# Side-chain swaps in a minibinder against an Ada metal-binding domain protein

The target was a bacterial Ada DNA repair metal-binding domain-containing protein.

Target sequence: MTSPDPTPKLYQLVGPDGTRYSSPDKGTLGGYRKERRYGRLDCKAARRALATGRGYEQQRVFFADEAAAIAAGYRPCAVCMPEAYKAWKTKG

Starting binder sequence: NRRRRRRREKNRTKRKLRIIRRIIRYLDRKFERIERLIDEIENNGGSEYLYQYLQQELQQLGILLAILDEIEFDLAELLYFLEDEEEEERRQQ

The two are predicted to dock like this:
Amino acid sequence: MTSPDPTPKLYQLVGPDGTRYSSPDKGTLGGYRKERRYGRLDCKAARRALATGRGYEQQRVFFADEAAAIAAGYRPCAVCMPEAYKAWKTKG
Amino acid sequence: NRRRRRRREKNRTKRKLRIIRRIIRYLDRKFERIERLIDEIENNGGSEYLYQYLQQELQQLGILLAILDEIEFDLAELLYFLEDEEEEERRQQ
């Protein structure tokens, strides 16, 4: 008899067309759906938002890469990804 | 003139950004200290009253920091906008 394995965590990812899908892979970037902003996975602002108990986890999404995030209509965080934000702003 | 007004606004925005980052850094040190104390109780045991108190403190700091983070995001974006306007004006000379 084998011990039951824990249910794998599923993450909400967003593809380039803006549709959400579930995946066991977290992706490389995190997003905040309410503000259409993406940033690094280790962003301290995300950890603080989760600590509020104010429903940030329901707004948290993930992206496979920057191309997917930008195509889905998200902008880079000007604080944790300043070079990406500058590049994104220039392209308009 | 407009160029002088825009430079003053840019400098003011830079100053506000410096101030908010200092405040965020100060509060984040408290936030991280509380996280470590909670981790110690989870790993080594301790007062349930203290654990719940620290969880409440962490949540309150998280709320304040989340507000400040959004202000920082807005100031950073404004600064980029003002810098971009300044560069565009130079190109049109």

All structures and binding outcomes described here were predicted by computation, and none was measured experimentally.

## The central helix 2 face and its flanks

Round 1 applied A66L/D69K/E70W to the starting design, the initial template (the best design so far), and the modelled interaction became much weaker. Binder D69 had formed a salt bridge with target R48, binder E70 had paired with target R37, and binder A66 had grazed target T52. The variant could not be placed reliably. Removing acids from beside these arginines was a plausible cause, although no swap was tested alone.

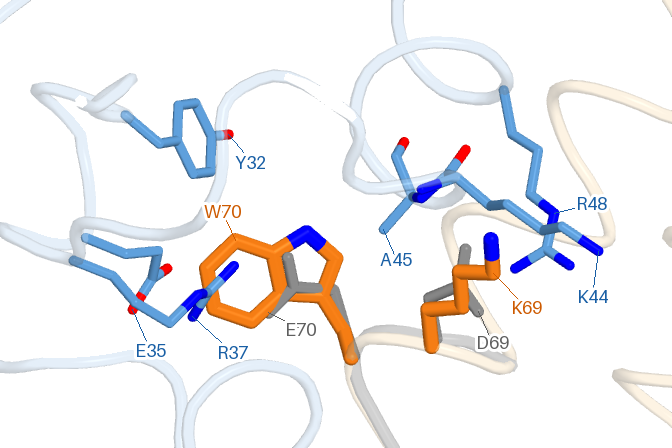
E70W and D69K on the template's pose, with old side chains gray, new ones orange and target residues, including R37 and R48, blue. Dashes in these pictures mark polar contacts in a single prediction; a bond that most other predictions lack is treated as absent in the text.

In round 2, L65Q alone greatly weakened the modelled interaction. The leucine, on helix 2, had rested against target R48, and glutamine gave no dependable pose. Arginine has a hydrocarbon stem below its charged tip, which probably suited a nonpolar neighbour better than an amide.

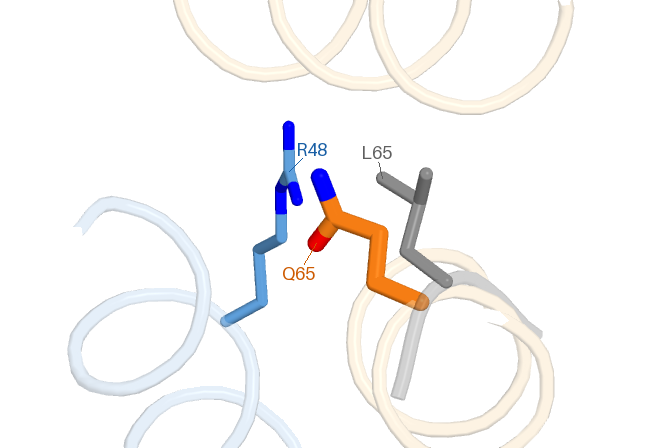
L65Q overlaid on the template's pose beside target R48.

Round 3 combined F31N/E32Y/Y80P and gave a far weaker modelled interaction. On helix 1, binder F31 had covered target R48 and A51, while binder E32 had paired with target K44 and R47. On helix 2, binder Y80 had lain against target A78, Y85 and K86. The new arrangement was uncertain; lost packing, lost charge and helix distortion by proline could each have contributed.

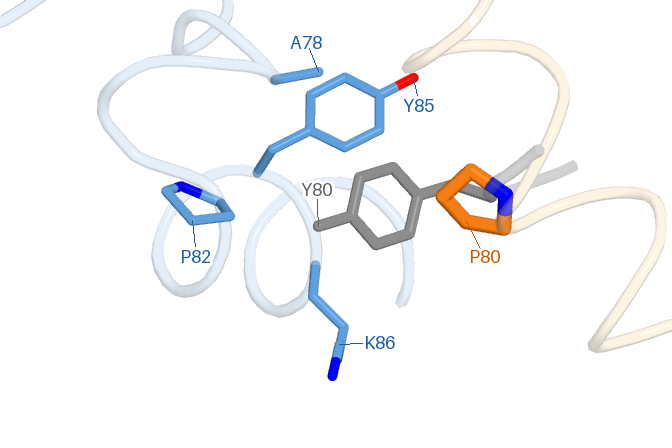
Y80P overlaid on the template's pose near target A78, P82, Y85 and K86.

With E77S in round 4, the modelled interaction weakened sharply. The glutamate had formed a salt bridge with target R75 and leaned on target Y85. Serine, being short and neutral, could presumably do neither, and no trustworthy pose emerged.

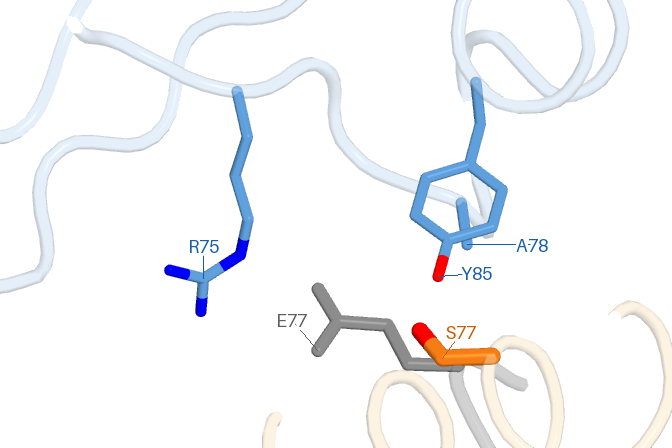
E77S with target R75, A78 and Y85.

Round 5 introduced G62A/D69E/F73W, which left the modelled interaction much weaker. Binder G62 had skimmed target R48 and T52, binder D69 had fitted against target A45 and R48, and binder F73 had sat on target R37, C77 and V79. Every swap added bulk, so crowding was possible, but the variant's placement was too uncertain to confirm it.

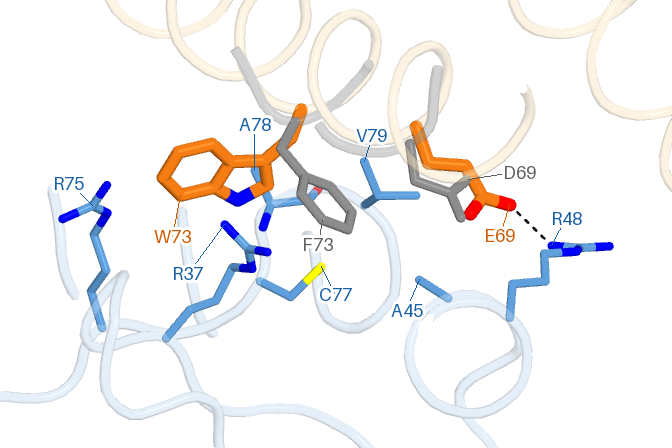
F73W and D69E among target residues including R37, R48, C77 and V79.

## The outer contacts and nearby surface

The swaps of round 6, E35R/E70M/Y80M, made the modelled interaction weaker. Binder R35 put a positive charge beside target R47, replacing a salt bridge. Binder M70 packed against target E35, relieving a like-charge pairing but giving up the bridge to target R37. Binder M80 touched target P82 and Y85 without retaining A78 or K86, and binder E32 lost its bridge to target K44. The lost charge pairs may have outweighed the new packing.

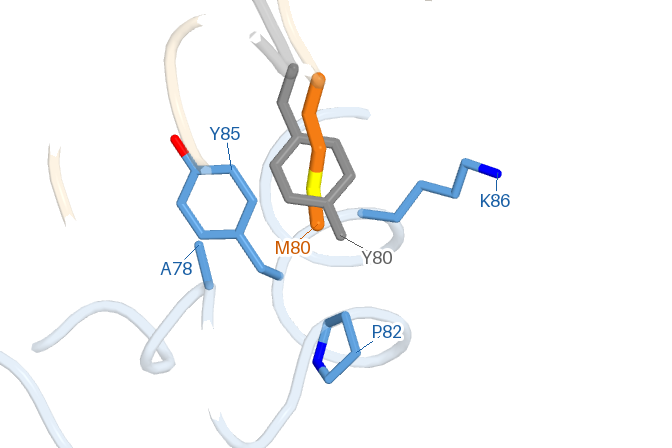
Y80M with target A78, P82, Y85 and K86.

Round 7 tested L61V, and the modelled interaction was essentially unchanged. Neither side chain at this helix 2 position made lasting contact with the target, consistent with the neutral result. The template kept its leucine.

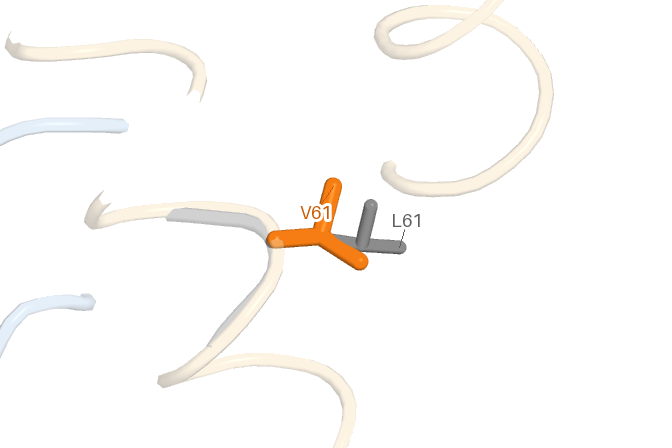
L61V, with no target residue near enough to be drawn.

## The surfaces around target V79 and R48

In round 8, E32D/E72K/A76T produced a much weaker modelled interaction. Binder D32 kept the charge of glutamate but no longer reached target K44 or R47. Binder K72 still met target V79, and binder T76 touched V79 as well as target A78. Elsewhere, binder D28 and D69 stopped packing against target R48, and binder E35 lost its bridge to target R47, suggesting a disturbance well beyond the swapped positions.

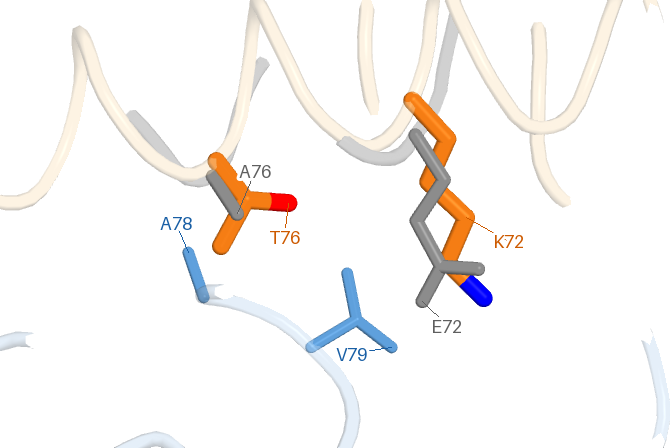
A76T and E72K beside target A78 and V79.

Round 9 made the single swap D69N, and the modelled interaction became far weaker. Aspartate had nestled against target A45 and R48, forming a salt bridge with the latter. Asparagine is nearly the same size but uncharged, so the absence of a reliable pose pointed to a need for the negative charge.

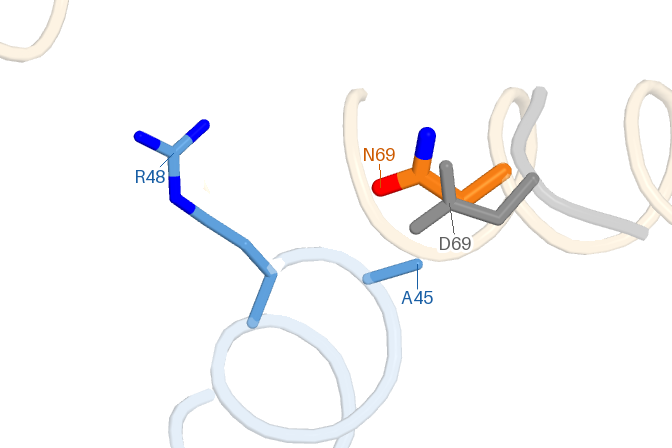
D69N beside target A45 and R48.

Taken alone in round 10, E72K weakened the modelled interaction greatly. Lysine lay against target V79 as glutamate had, yet packing was lost between binder D69 and target R48 and between binder A76 and target A78. A positive charge may have been unwelcome near so basic a surface. This swap could therefore have explained much of round 8.

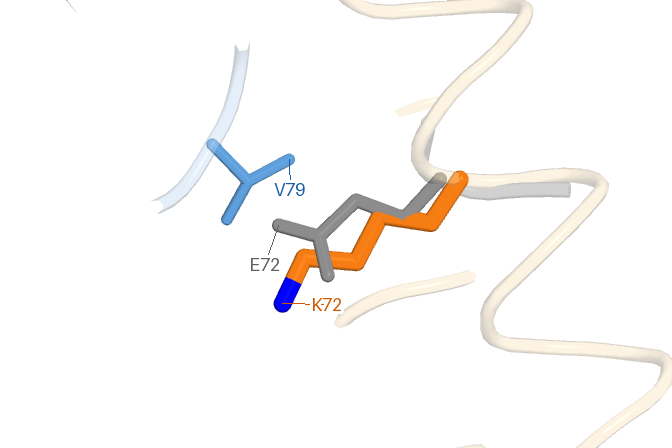
E72K next to target V79.

A far weaker modelled interaction followed E35L/D69E/E72L in round 11. In the template, binder E35 had paired with target R47, binder D69 with target R48, and binder E72 had contacted target V79. The variant had no well-defined pose. The leucines removed negative charge and the glutamate lengthened a central side chain, but their effects could not be separated.

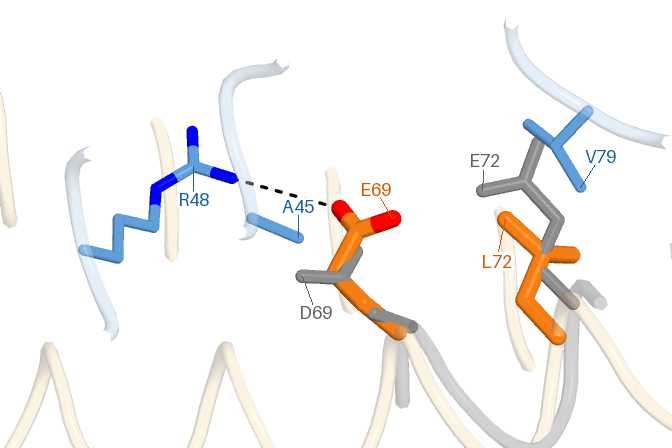
D69E and E72L with target A45, R48 and V79.

## The target helix from K44 to T52 and its adjoining loop

Round 12 brought in D28A/L58A/E72S, and the modelled interaction weakened steeply. Binder D28 had bridged to target K44 and R48, binder L58 had brushed target A51, and binder E72 had rested on target V79. The smaller, neutral replacements probably gave up both attraction and packing, although no credible pose was available to show this.

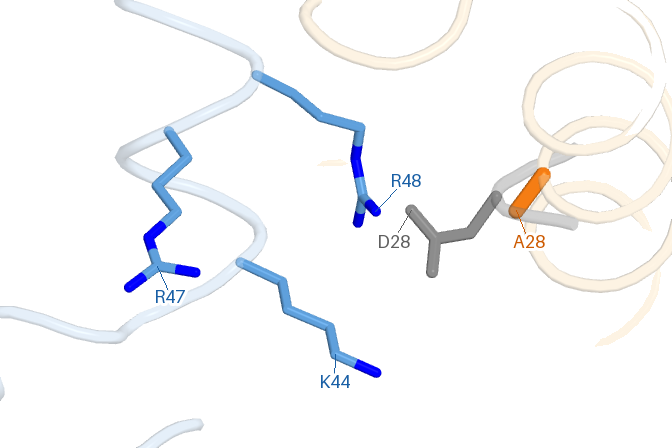
D28A near target K44, R47 and R48.

After D28E/Q59N/I63H in round 13, the modelled interaction was much weaker. Binder E28 kept the salt bridge to target R48 but lost its packing there and its bridge to target K44. Binder N59 still hydrogen-bonded to the backbone of target T52, and binder H63 still met target R54, but neither packed against T52 any longer. Binder D69 also lost its packing on target R48. Preserving some polar contacts was apparently insufficient without the close fit around them.

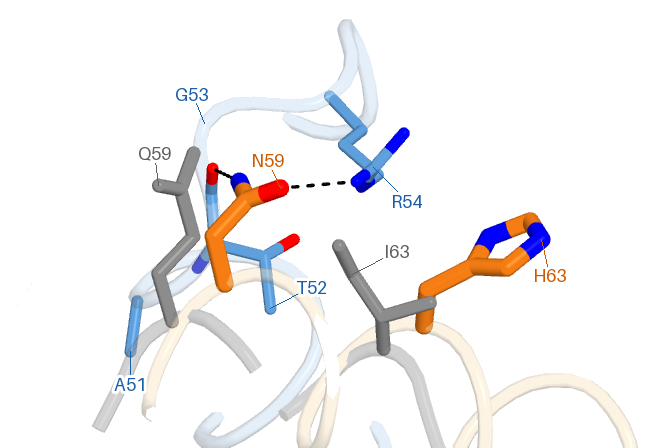
Q59N and I63H with target A51, T52, G53 and R54.

Round 14, D28H/L65M/E70M, also made the modelled interaction far weaker. Binder D28 and L65 had both supported target R48, while binder E70 had paired with target R37. The variant's position was unresolved. Loss of the acids was a reasonable explanation, leaving open whether methionine alone would have been tolerated at binder position 65.

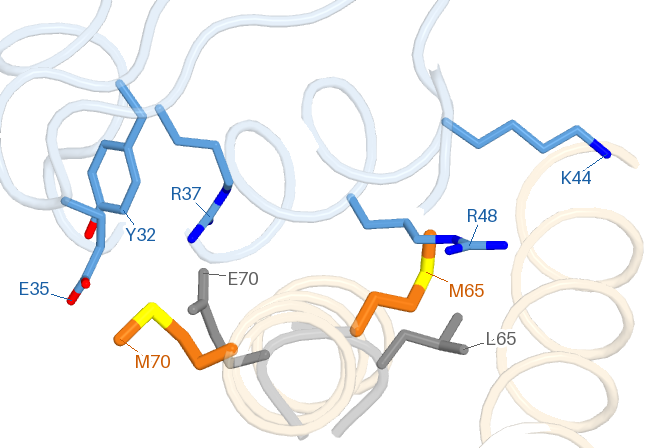
E70M and L65M overlaid on the template's pose near target residues including E35, R37 and R48.

In round 15, L65D caused a large weakening of the modelled interaction. Aspartate might have attracted target R48, against which leucine had packed, but it yielded no convincing pose. Together with L65Q, this suggested that the position needed nonpolar surface, with binder D28 and D69 already supplying the countercharge.

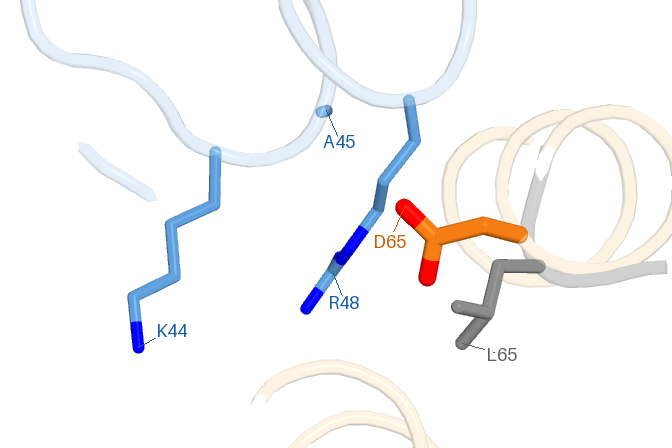
L65D overlaid on the template's pose beside target K44, A45 and R48.

## The target's C77 to K89 stretch and the R48 cluster

Round 16 tested F73I, and the modelled interaction became stronger. Isoleucine packed against target R37, C77 and V79, just as phenylalanine had, so the contacts did not explain the gain. A smaller, branched side chain may simply have fitted the patch better. This variant became the template.

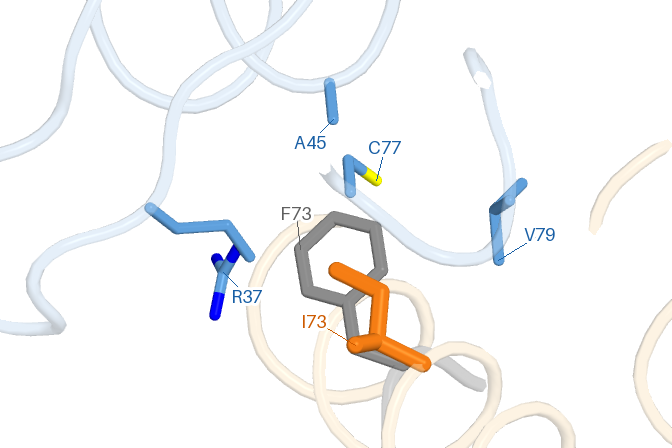
F73I with target R37, A45, C77 and V79.

Adding D28E/F31Y/D69E to that template in round 17 left the modelled interaction much weaker. Binder E28 and E69 retained salt bridges to target R48, but the former lost target K44 and the latter no longer packed against R48. Binder Y31 only grazed target R48 and A51. The bridges from binder E32 and E35 to target R47 disappeared, as did the packing of binder L58 on target A51. The longer side chains may have displaced the binder from this helix.

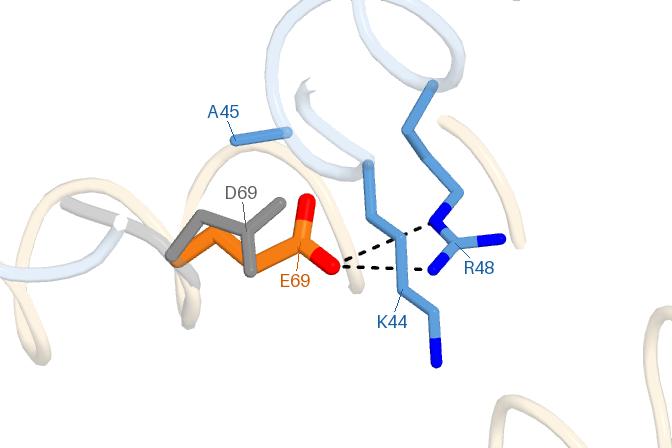
D69E near target K44, A45 and R48.

Round 18 combined R6I/A66T/Y80F and strengthened the modelled interaction. Binder F80 kept the tyrosine's contacts with target A78, Y85 and K86 and added P82. Binder T66 lightly touched target R48 and A49 as well as T52, while binder position 6 had no sustained contact before or after. Better nonpolar packing by the ring was plausible, but no swap could be credited individually. All three passed into the template.

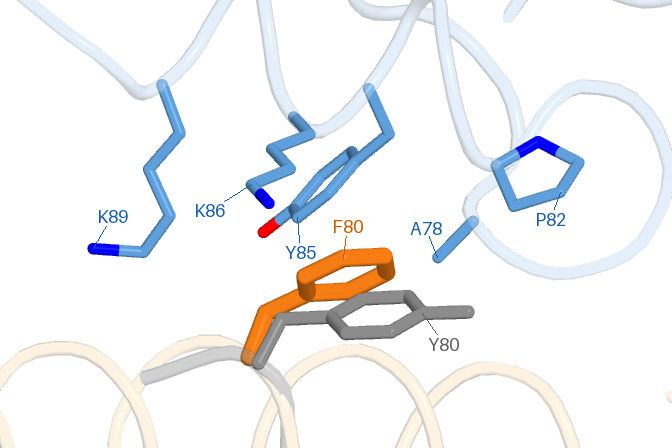
Y80F with target A78, P82, Y85, K86 and K89.

With F81D in round 19, the modelled interaction stayed about the same. Phenylalanine had made only glancing contact with target K89, whereas aspartate formed a salt bridge with it. The bridge may have added little because binder D84 already paired with that lysine in the template. The swap was not retained.

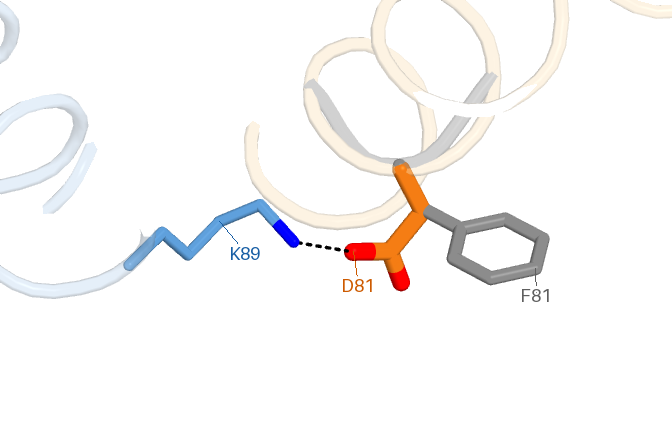
F81D beside target K89.

## The interface as a whole

The best design came from round 18 and carried R6I/A66T/F73I/Y80F relative to the start. Its modelled interaction was stronger than the starting design's, and its interface was predicted with confidence.

Final binder sequence: NRRRRIRREKNRTKRKLRIIRRIIRYLDRKFERIERLIDEIENNGGSEYLYQYLQQELQQLGILLTILDEIEIDLAELLFFLEDEEEEERRQQ

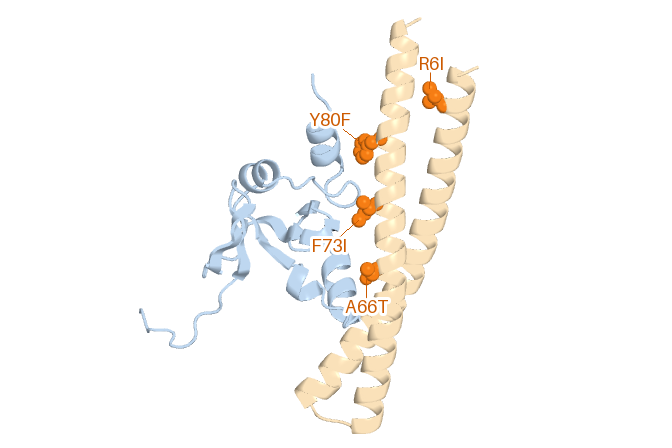
The final complex, with the target pale blue, the binder pale orange and side chains that differ from the start shown as orange spheres.

The predictions favored an acidic binder face interspersed with closely fitting nonpolar side chains. Target R48 was surrounded by binder D28, F31, L65 and D69, and single swaps supported a nonpolar residue at 65 and a negative charge at 69. They also supported binder E77 opposite target R75, and glutamate over lysine at binder position 72. Evidence for binder D28, E32 and E35 along the target's basic helix, and for binder E70 opposite target R37, came only from combined swaps.

For packing, the predictions favored isoleucine over phenylalanine at binder position 73, against target R37, C77 and V79. Less directly, they favored binder F31 and F80, and retention of binder Q59 and I63 against target T52. They disfavored neutralizing or reversing the interface acids and placing a polar residue at binder position 65. Combinations that changed the length of the binder's acids at 28, 32 or 69, or put proline into helix 2, also fared poorly, while an extra salt bridge at the edge brought no predicted gain.